User: The target is a Knr4/Smi1-like domain-containing protein from Pseudomonas.

Target sequence: MDFEIFERLIDDARQRQPIWFELETDQPPNASQIQHAQQQLNCLLPDDYLRFISRHGGGFFALGTVYSLDPDSSLNLVQLNQQYAALRGQHVLFSDNGCGDLYGFAIRDGRCLPRVSIYRHDDERWSSFAPADFLQFLLAHCVNYQERT

Starting nanobody, numbered sequentially along the chain: QVQLVESGGGLVQAGGSLKVSCAASGRTFSINSMAWFRQAPGKEREFVSGILANGAARYADSVKGRFTISRDNTKNTVSLQMDSLKPEDTAVYYCAASVTSGGAFFLGDAQDYWGQGTQVTVSS

Modelled complex:
């Protein structure tokens, strides 16, 4: 999806539900930190992911999480990909649902594909996810919280 | 079902320390996040601290730097080490857990399970 459209939808969510954005986000990375992260992963990260964390920081984001490139964060993408190395296969992990499932970008020819894949813990395998667009994924999983009674 | 049982509350002098713990039992493999909330008499329940299964944690501004949350996934326990306690920290402390996306652990309405609470009293 268009990044400018995504930004308008996030701004609308902030106005309508400011409490969703009360947790402090991670520090946005600089260019050197992006380069070092991609060197450690031996892989180029997707452009929409890099635009997102450069604008929003990552870490905790509204109702969800997005692994960041902040070296001081417990939600650091490189650290978590090392921690979960046995499960990642040919993917870079960028989020999880907290129930054992992992979200990742499949790697091809040293580049992340710009599509969301999921590792489901009950199937113990990677598969396609819908929505596959990274920014649409964020809208569905970070700002589409449903109230519980 | 998941059951949460808090322990470790009590009376402590201002400036002192206390550790509260929460043990989860039942279908604990589905728990994404665990959190502490507190409620003082006549006040609304408020978020204190939360932690994901991967160890990522956040704190309310009022306790940041004084409280430390930790999680033992092998024992399905979460603990809150409370240092430099103030009379304003006096409250019933509740453990909560969510099986959904854990990013929302700061919202009371996002919790699927609650403990019965443990009293913490800080005397001046």
């Amino acid at each position: 999806m268009d990044f400018e459209i995504f930004e308008r939808l996030i701004d609308d969510a902030r106005q309508r539900q400011p409490i969703w954005f009360e947790l402090e986000t991670d520090q946005p990375p600089n260019a050197s930190q992006i380069q070092h992260a991609q060197q450690q992963l031996n892989c180029l990260l997707p452009d929409d992911y890099l635009r997102f964390i450069s604008r929003h920081g990552g870490g905790f984001f509204a109702l969800g999480t997005v692994y960041s490139l902040d070296p001081d964060s417990s939600l650091n993408l490189v650290q978590l990909n090392q921690q979960y190395a046995a499960l990642r296969g040919q993917h870079v992990l960028f989020s999880d649902n907290g129930c054992g499932d992992l979200y990742g970008f499949a790697i091809r020819d040293g580049r992340c594909l710009p599509r969301v894949s999921i590792y489901r813990h009950d199937d113990e395998r990677w598969s396609s996810f819908a929505p596959a667009d990274f920014l649409q994924f964020l809208l569905a999983h970070c700002v589409n919280y449903q109230e519980r009674t | 079902q998941v059951q949460l049982v808090e322990s470790g509350g009590g009376l402590v002098q201002a400036g002192g320390s206390l550790k509260v713990s929460c043990a989860a039992s039942g279908r604990t493999f589905s728990i994404n996040s665990m959190a502490w909330f507190r409620q003082a008499p006549g006040k609304e329940r408020e978020f204190v601290s939360g932690i994901l299964a991967n160890g990522a944690a956040r704190y309310a501004d009022s306790v940041k730097g004084r409280f430390t949350i930790s999680r033992d996934n092998t024992k399905n326990t979460v603990s809150l080490q409370m240092d430099s306690l103030k009379p304003e920290d006096t409250a019933v402390y509740y453990c909560a857990a969510s099986v959904t996306s854990g990013g929302a652990f700061f919202l009371g309405d996002a919790q699927d399970y609650w403990g019965q609470g443990t009293q913490v009293t800080v005397s001046s």

Advisor: Every structure and binding outcome here is a prediction, not a measurement.

User: The nanobody's Asn32, in CDR1, hydrogen-bonds to the backbone of target Asn97 and rests against Gly98. What does Asn32Arg do?

Advisor: Computed binding goes down sharply, and the mutant has no reliable docked position. Arginine is probably too long to reproduce that close backbone bond.

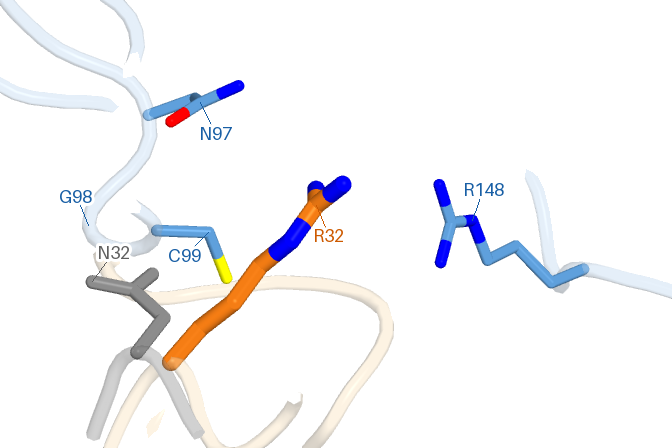
Asn32Arg near target Asn97 and Gly98, with the old side chain gray, the new one orange and target residues blue. Only one of the repeated predictions is pictured each time, with dashes for its possible hydrogen bonds; the text goes by what most predictions agree on, which may be fewer bonds.

User: Phe106, in CDR3, lies against target Trp20 and Leu23. How does Phe106Leu fare?

Advisor: It is predicted to bind much more weakly, with no dependable pose. Leucine is still hydrophobic but smaller, and may cover this patch less well in the starting loop.

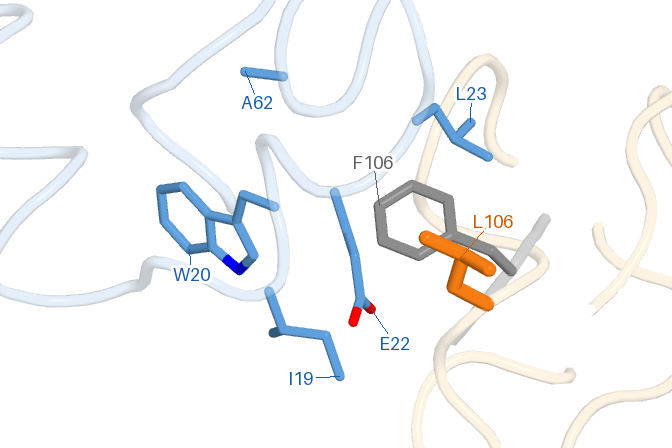
Phe106Leu beside target Ile19, Trp20 and Leu23.

User: And Asp109Trp? This CDR3 aspartate only grazes target Arg148.

Advisor: The calculation strongly disfavors it and cannot place the nanobody with confidence. A bulky, neutral ring may suit this charged edge poorly, though so faint an original contact explains little.

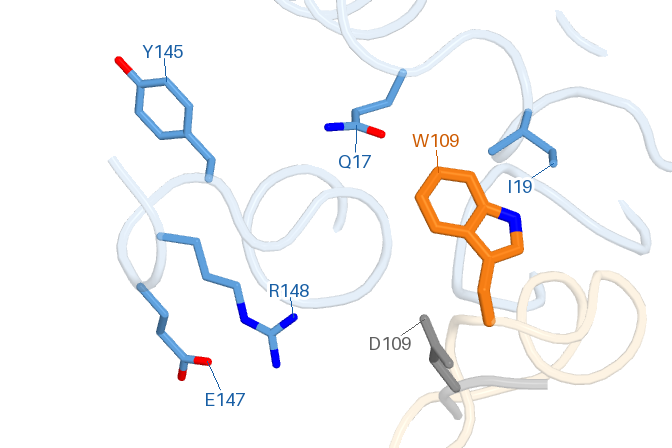
Asp109Trp near target Glu147 and Arg148.

User: What about Ile31Thr + Phe105Ser? Ile31 in CDR1 brushes target Gly98, while Phe105 in CDR3 presses on target Leu23 and Phe60.

Advisor: That is a large predicted loss, with no settled complex. Replacing a ring on a hydrophobic patch with a small polar group is the likelier cause, but the two mutations aren't separated.

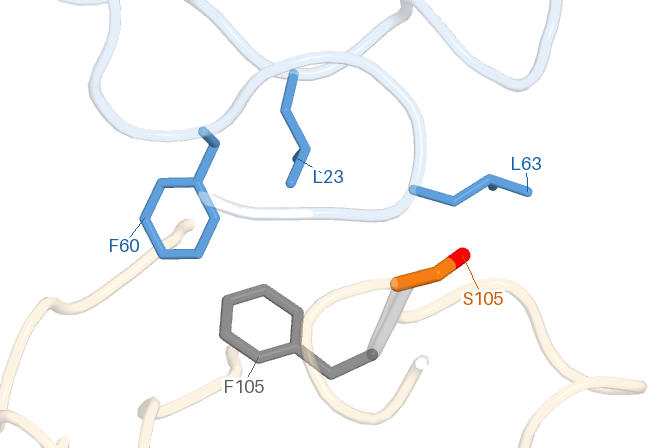
Phe105Ser overlaid on the earlier pose, with target Leu23 and Phe60.

User: Ser30 in CDR1 makes slight contact with target Cys99. What happens with Ser30Gly?

Advisor: The mutant is a far poorer predicted binder, and its placement is uncertain. The contacts don't account for this, although glycine could loosen the loop.

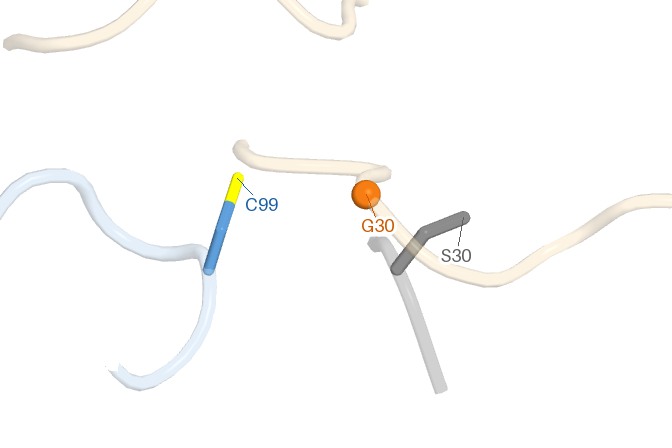
Ser30Gly near target Cys99.

User: How about Val99Leu + Phe106Leu? The nanobody's Val99, in CDR3, skims the target's Cys99, and Phe106 lies on target Trp20 and Leu23.

Advisor: The pair is predicted to bind more tightly and becomes the current lead. Leu99 still only skims the cysteine, while Leu106 sits against target Ile19 and Leu23. The nanobody's Leu107 also takes over from Ala104 in packing against target Leu63.

Since Phe106Leu alone was disfavored, its effect evidently depends on position 99. Perhaps the two leucines let the loop settle differently on the hydrophobic surface. Val99Leu hasn't been tried alone, so it can't take all the credit.

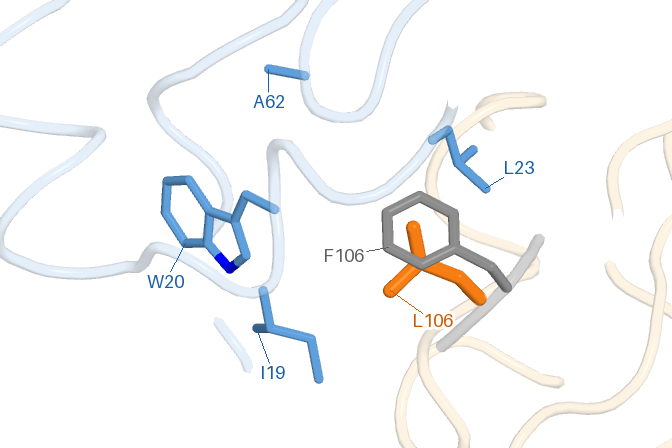
Phe106Leu with target Ile19, Trp20 and Leu23.

User: In the current lead, Ala104 of CDR3 forms a backbone-to-backbone hydrogen bond with target Leu63. What does Ala104Gly do?

Advisor: Computed binding falls steeply, leaving no trustworthy pose. Glycine can make the same bond, so alanine's methyl group may matter by restraining the backbone in a suitable shape.

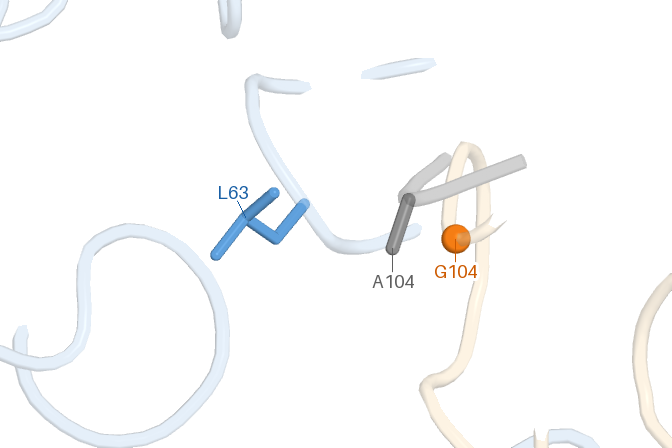
Ala104Gly beside target Leu63.

User: And Leu99Arg + Gly103Phe? Leu99 lightly touches target Cys99, and Gly103 in CDR3 also bonds backbone to backbone with target Leu63.

Advisor: This mutant is heavily disfavored by the calculation, and no clear arrangement emerges. A ring at 103 could crowd the paired backbones, or a charge at 99 could disturb the loop.

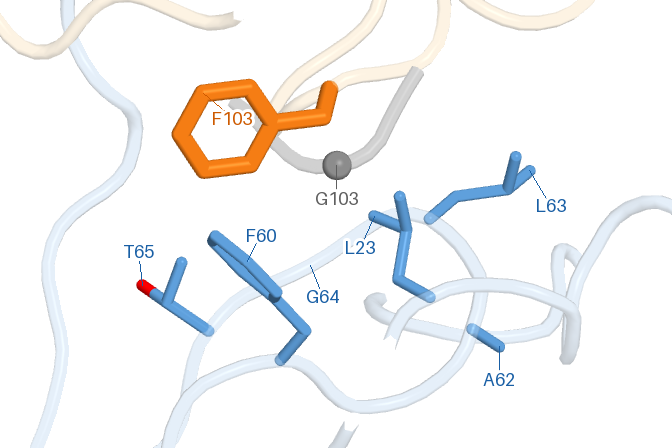
Gly103Phe near target Phe60, Leu63 and Gly64.

User: Ser101 in CDR3 brushes target Leu63 and Asn97, and Ala104 bonds to that leucine's backbone. What comes of Ser101Gly + Ala104Gly?

Advisor: A large predicted loss, without a convincing pose. Four consecutive glycines probably make the loop very floppy. Ala104Gly was already costly alone, so this says little about Ser101.

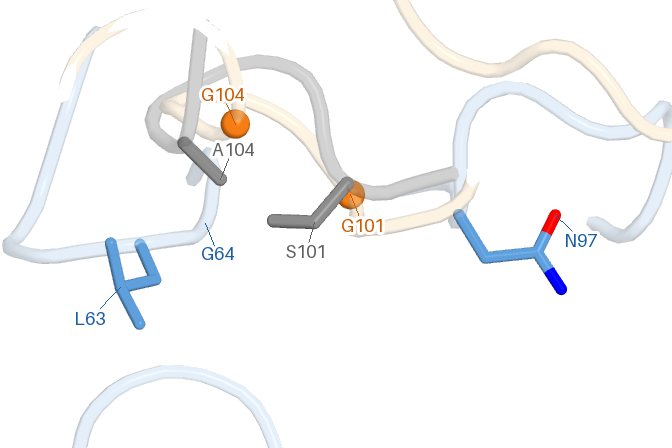
Ser101Gly + Ala104Gly with target Leu63 and Asn97.

User: What about Gly103Ser, where the glycine has its backbone bond to target Leu63?

Advisor: It is predicted to bind far more weakly, and docking becomes unreliable. Even a small side chain is costly, suggesting that this position lacks room or needs backbone angles that favor glycine.

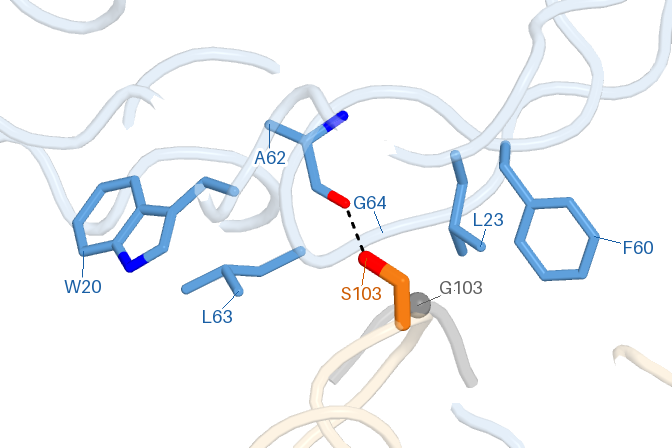
Gly103Ser near target Ala62, Leu63 and Gly64.

User: How does Ala104Gly + Ala110Asn fare? Ala104 bonds to target Leu63, and Ala110, further along CDR3, rests on target Tyr145.

Advisor: Computed binding drops a long way, with no well-defined complex. Polar asparagine may fit less well against the tyrosine, but Ala104Gly could explain the result by itself.

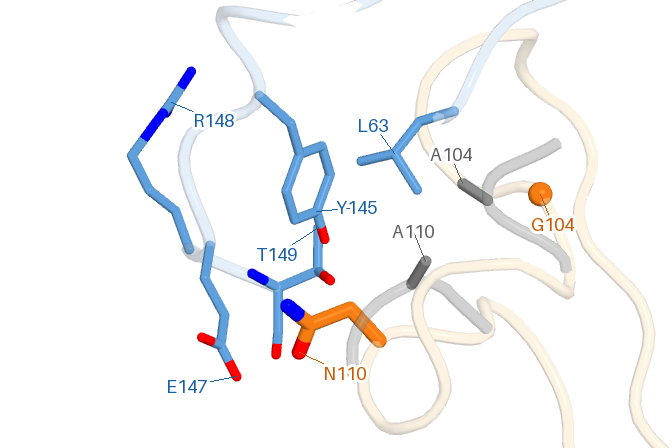
Ala104Gly + Ala110Asn overlaid on the earlier pose, with target Leu63 and Tyr145.

User: And Gly103Leu + Leu106Asp? Gly103 pairs with the backbone of target Leu63, while Leu106 contacts target Ile19 and Leu23.

Advisor: This is a much poorer predicted binder, with no secure placement. Either mutation could be responsible: one adds a side chain where even serine was disfavored, and the other sets a charge against hydrophobic residues.

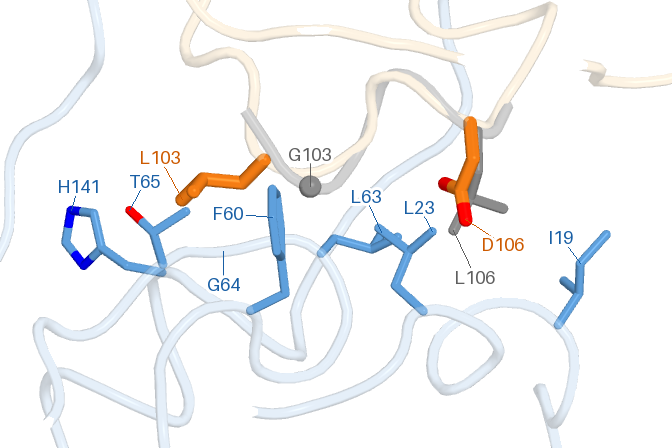
Gly103Leu + Leu106Asp overlaid on the earlier pose, with target Ile19, Leu23 and Leu63.

User: Leu99 grazes target Cys99, and Phe105 covers target Leu23 and Phe60. What does Leu99His + Phe105Met do?

Advisor: The calculation disfavors it by a wide margin and gives no reliable pose. Methionine is hydrophobic but lacks a flat ring to lay against Phe60. The more polar histidine may contribute too.

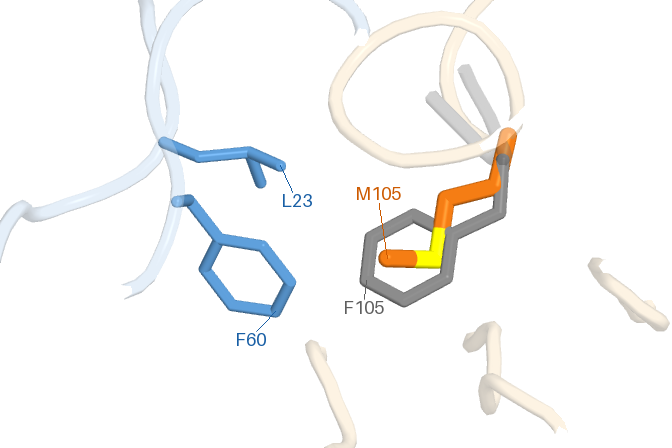
Phe105Met beside target Leu23 and Phe60.

User: What about Ala56Ser + Ser101Tyr? Ala56 in CDR2 nestles against target Phe60 and Leu75, and Ser101 lightly touches target Leu63 and Asn97.

Advisor: Predicted binding is much weaker, and the docking is uncertain. Serine brings a hydroxyl to a hydrophobic contact, and tyrosine may be too large for its spot. Their effects can't be told apart.

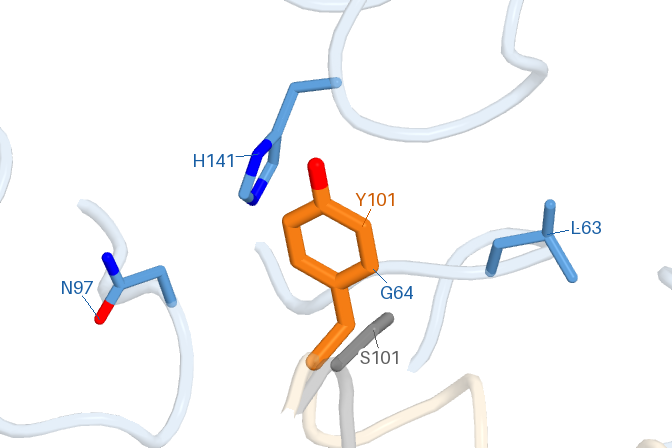
Ser101Tyr near target Leu63, Gly64 and Asn97.

User: Gly102 in CDR3 just reaches target Phe60 and Leu63. How does Gly102Tyr do?

Advisor: It brings a large predicted loss and no dependable complex. Although the glycine makes little contact, its small size or flexibility may let the neighboring backbone approach the target.

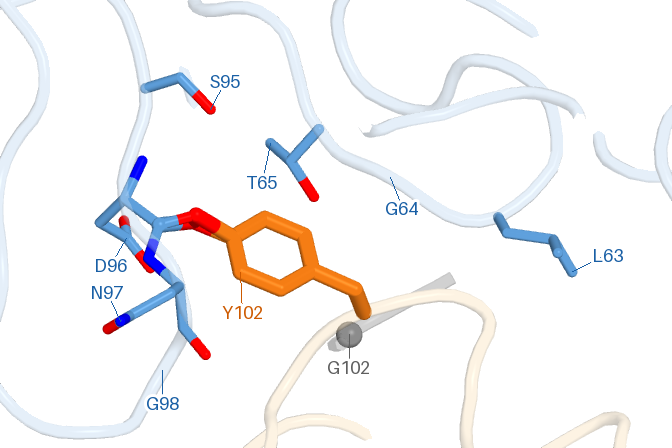
Gly102Tyr near target Leu63, Gly64 and Thr65.

User: And Phe105Ile + Leu107Ala? Phe105 lies on target Leu23 and Phe60, and Leu107 in CDR3 meets target Ile19, Leu63 and Tyr145.

Advisor: Computed binding goes far down, with no clear pose. Both side chains shrink, probably leaving the hydrophobic surface poorly covered, though neither mutation is tested alone.

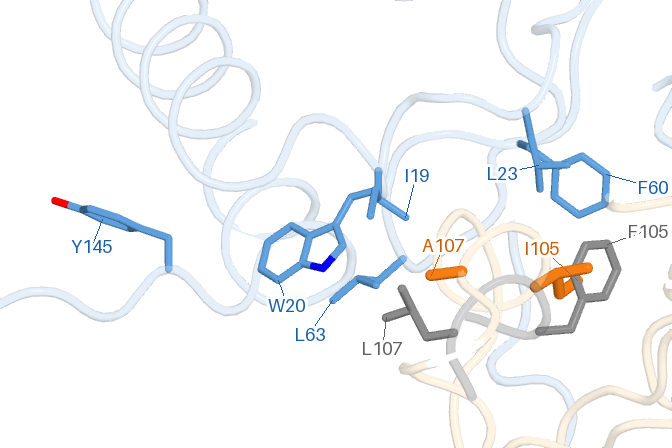
Phe105Ile + Leu107Ala with target Ile19, Leu23, Phe60 and Tyr145.

User: Gln111 in CDR3 has no consistent contact with the target. What happens with Gln111Leu?

Advisor: It is favored by the calculation and joins Val99Leu + Phe106Leu in the current lead. Leu111 only brushes target Arg148, and the nanobody's Arg58, in CDR2, now also packs against target Glu24. These small changes hardly explain the predicted gain, which may come indirectly through the loop's shape.

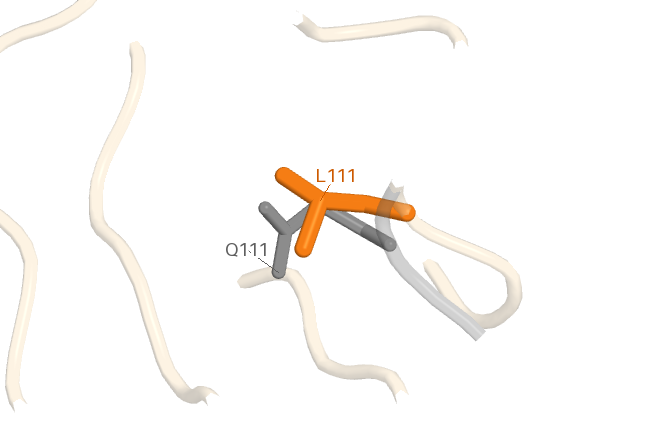
Gln111Leu, with no target residue close enough to be drawn.

User: Gly102 now makes light contact with target Phe60, Leu63, Gly64 and Thr65. What does Gly102Arg do?

Advisor: The mutant is predicted to bind much more weakly and has no settled position. Arginine and tyrosine differ chemically yet fare alike, which points to bulk or the loss of glycine's flexibility.

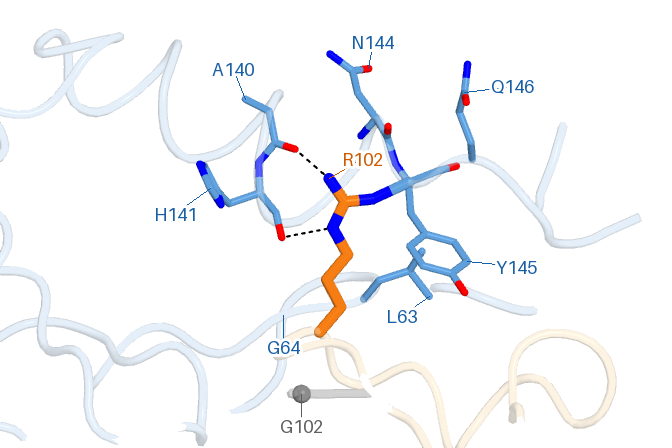
Gly102Arg near target Leu63, Gly64 and His141.

User: Which design is best overall?

Advisor: The one carrying Val99Leu + Phe106Leu + Gln111Leu. It is a far better predicted binder than the starting nanobody, though confidence in its modelled interface is only moderate.

Final sequence: QVQLVESGGGLVQAGGSLKVSCAASGRTFSINSMAWFRQAPGKEREFVSGILANGAARYADSVKGRFTISRDNTKNTVSLQMDSLKPEDTAVYYCAASLTSGGAFLLGDALDYWGQGTQVTVSS

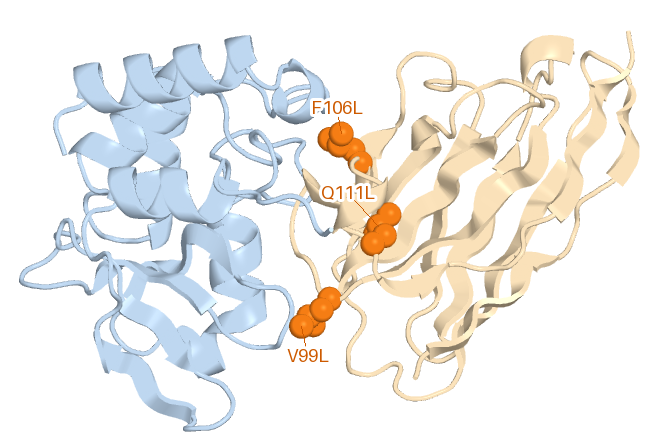
The final complex, with the target pale blue, the nanobody pale orange and side chains that differ from the start as orange spheres.

User: So what does this target want from a binder?

Advisor: The predictions favor hydrophobic side chains over the target's Ile19, Trp20, Leu23, Phe60, Leu63 and Tyr145. CDR3 supplies Phe105, Leu106, Leu107 and Ala110, while Leu52 and Ala56 in CDR2 help cover target Phe60. Every mutant lacking the ring at 105 was disfavored, though each carried another change. Leucine at 106 is favored only alongside Leu99, and leucine at 111 helps despite little direct contact.

They also favor keeping the nanobody's Gly102, Gly103 and Ala104, the last two bonding to the backbone of target Leu63. Around this center, the nanobody's Arg58, Lys64 and Asp112 form modelled salt bridges with target Asp26, Glu24 and Arg148, respectively, although no mutation tested them.

The calculations argue against adding side chains at 102 or 103, putting glycine at 30 or 104, and using arginine at 32 or tryptophan at 109. Less directly, they discourage polar or charged groups on the hydrophobic patch.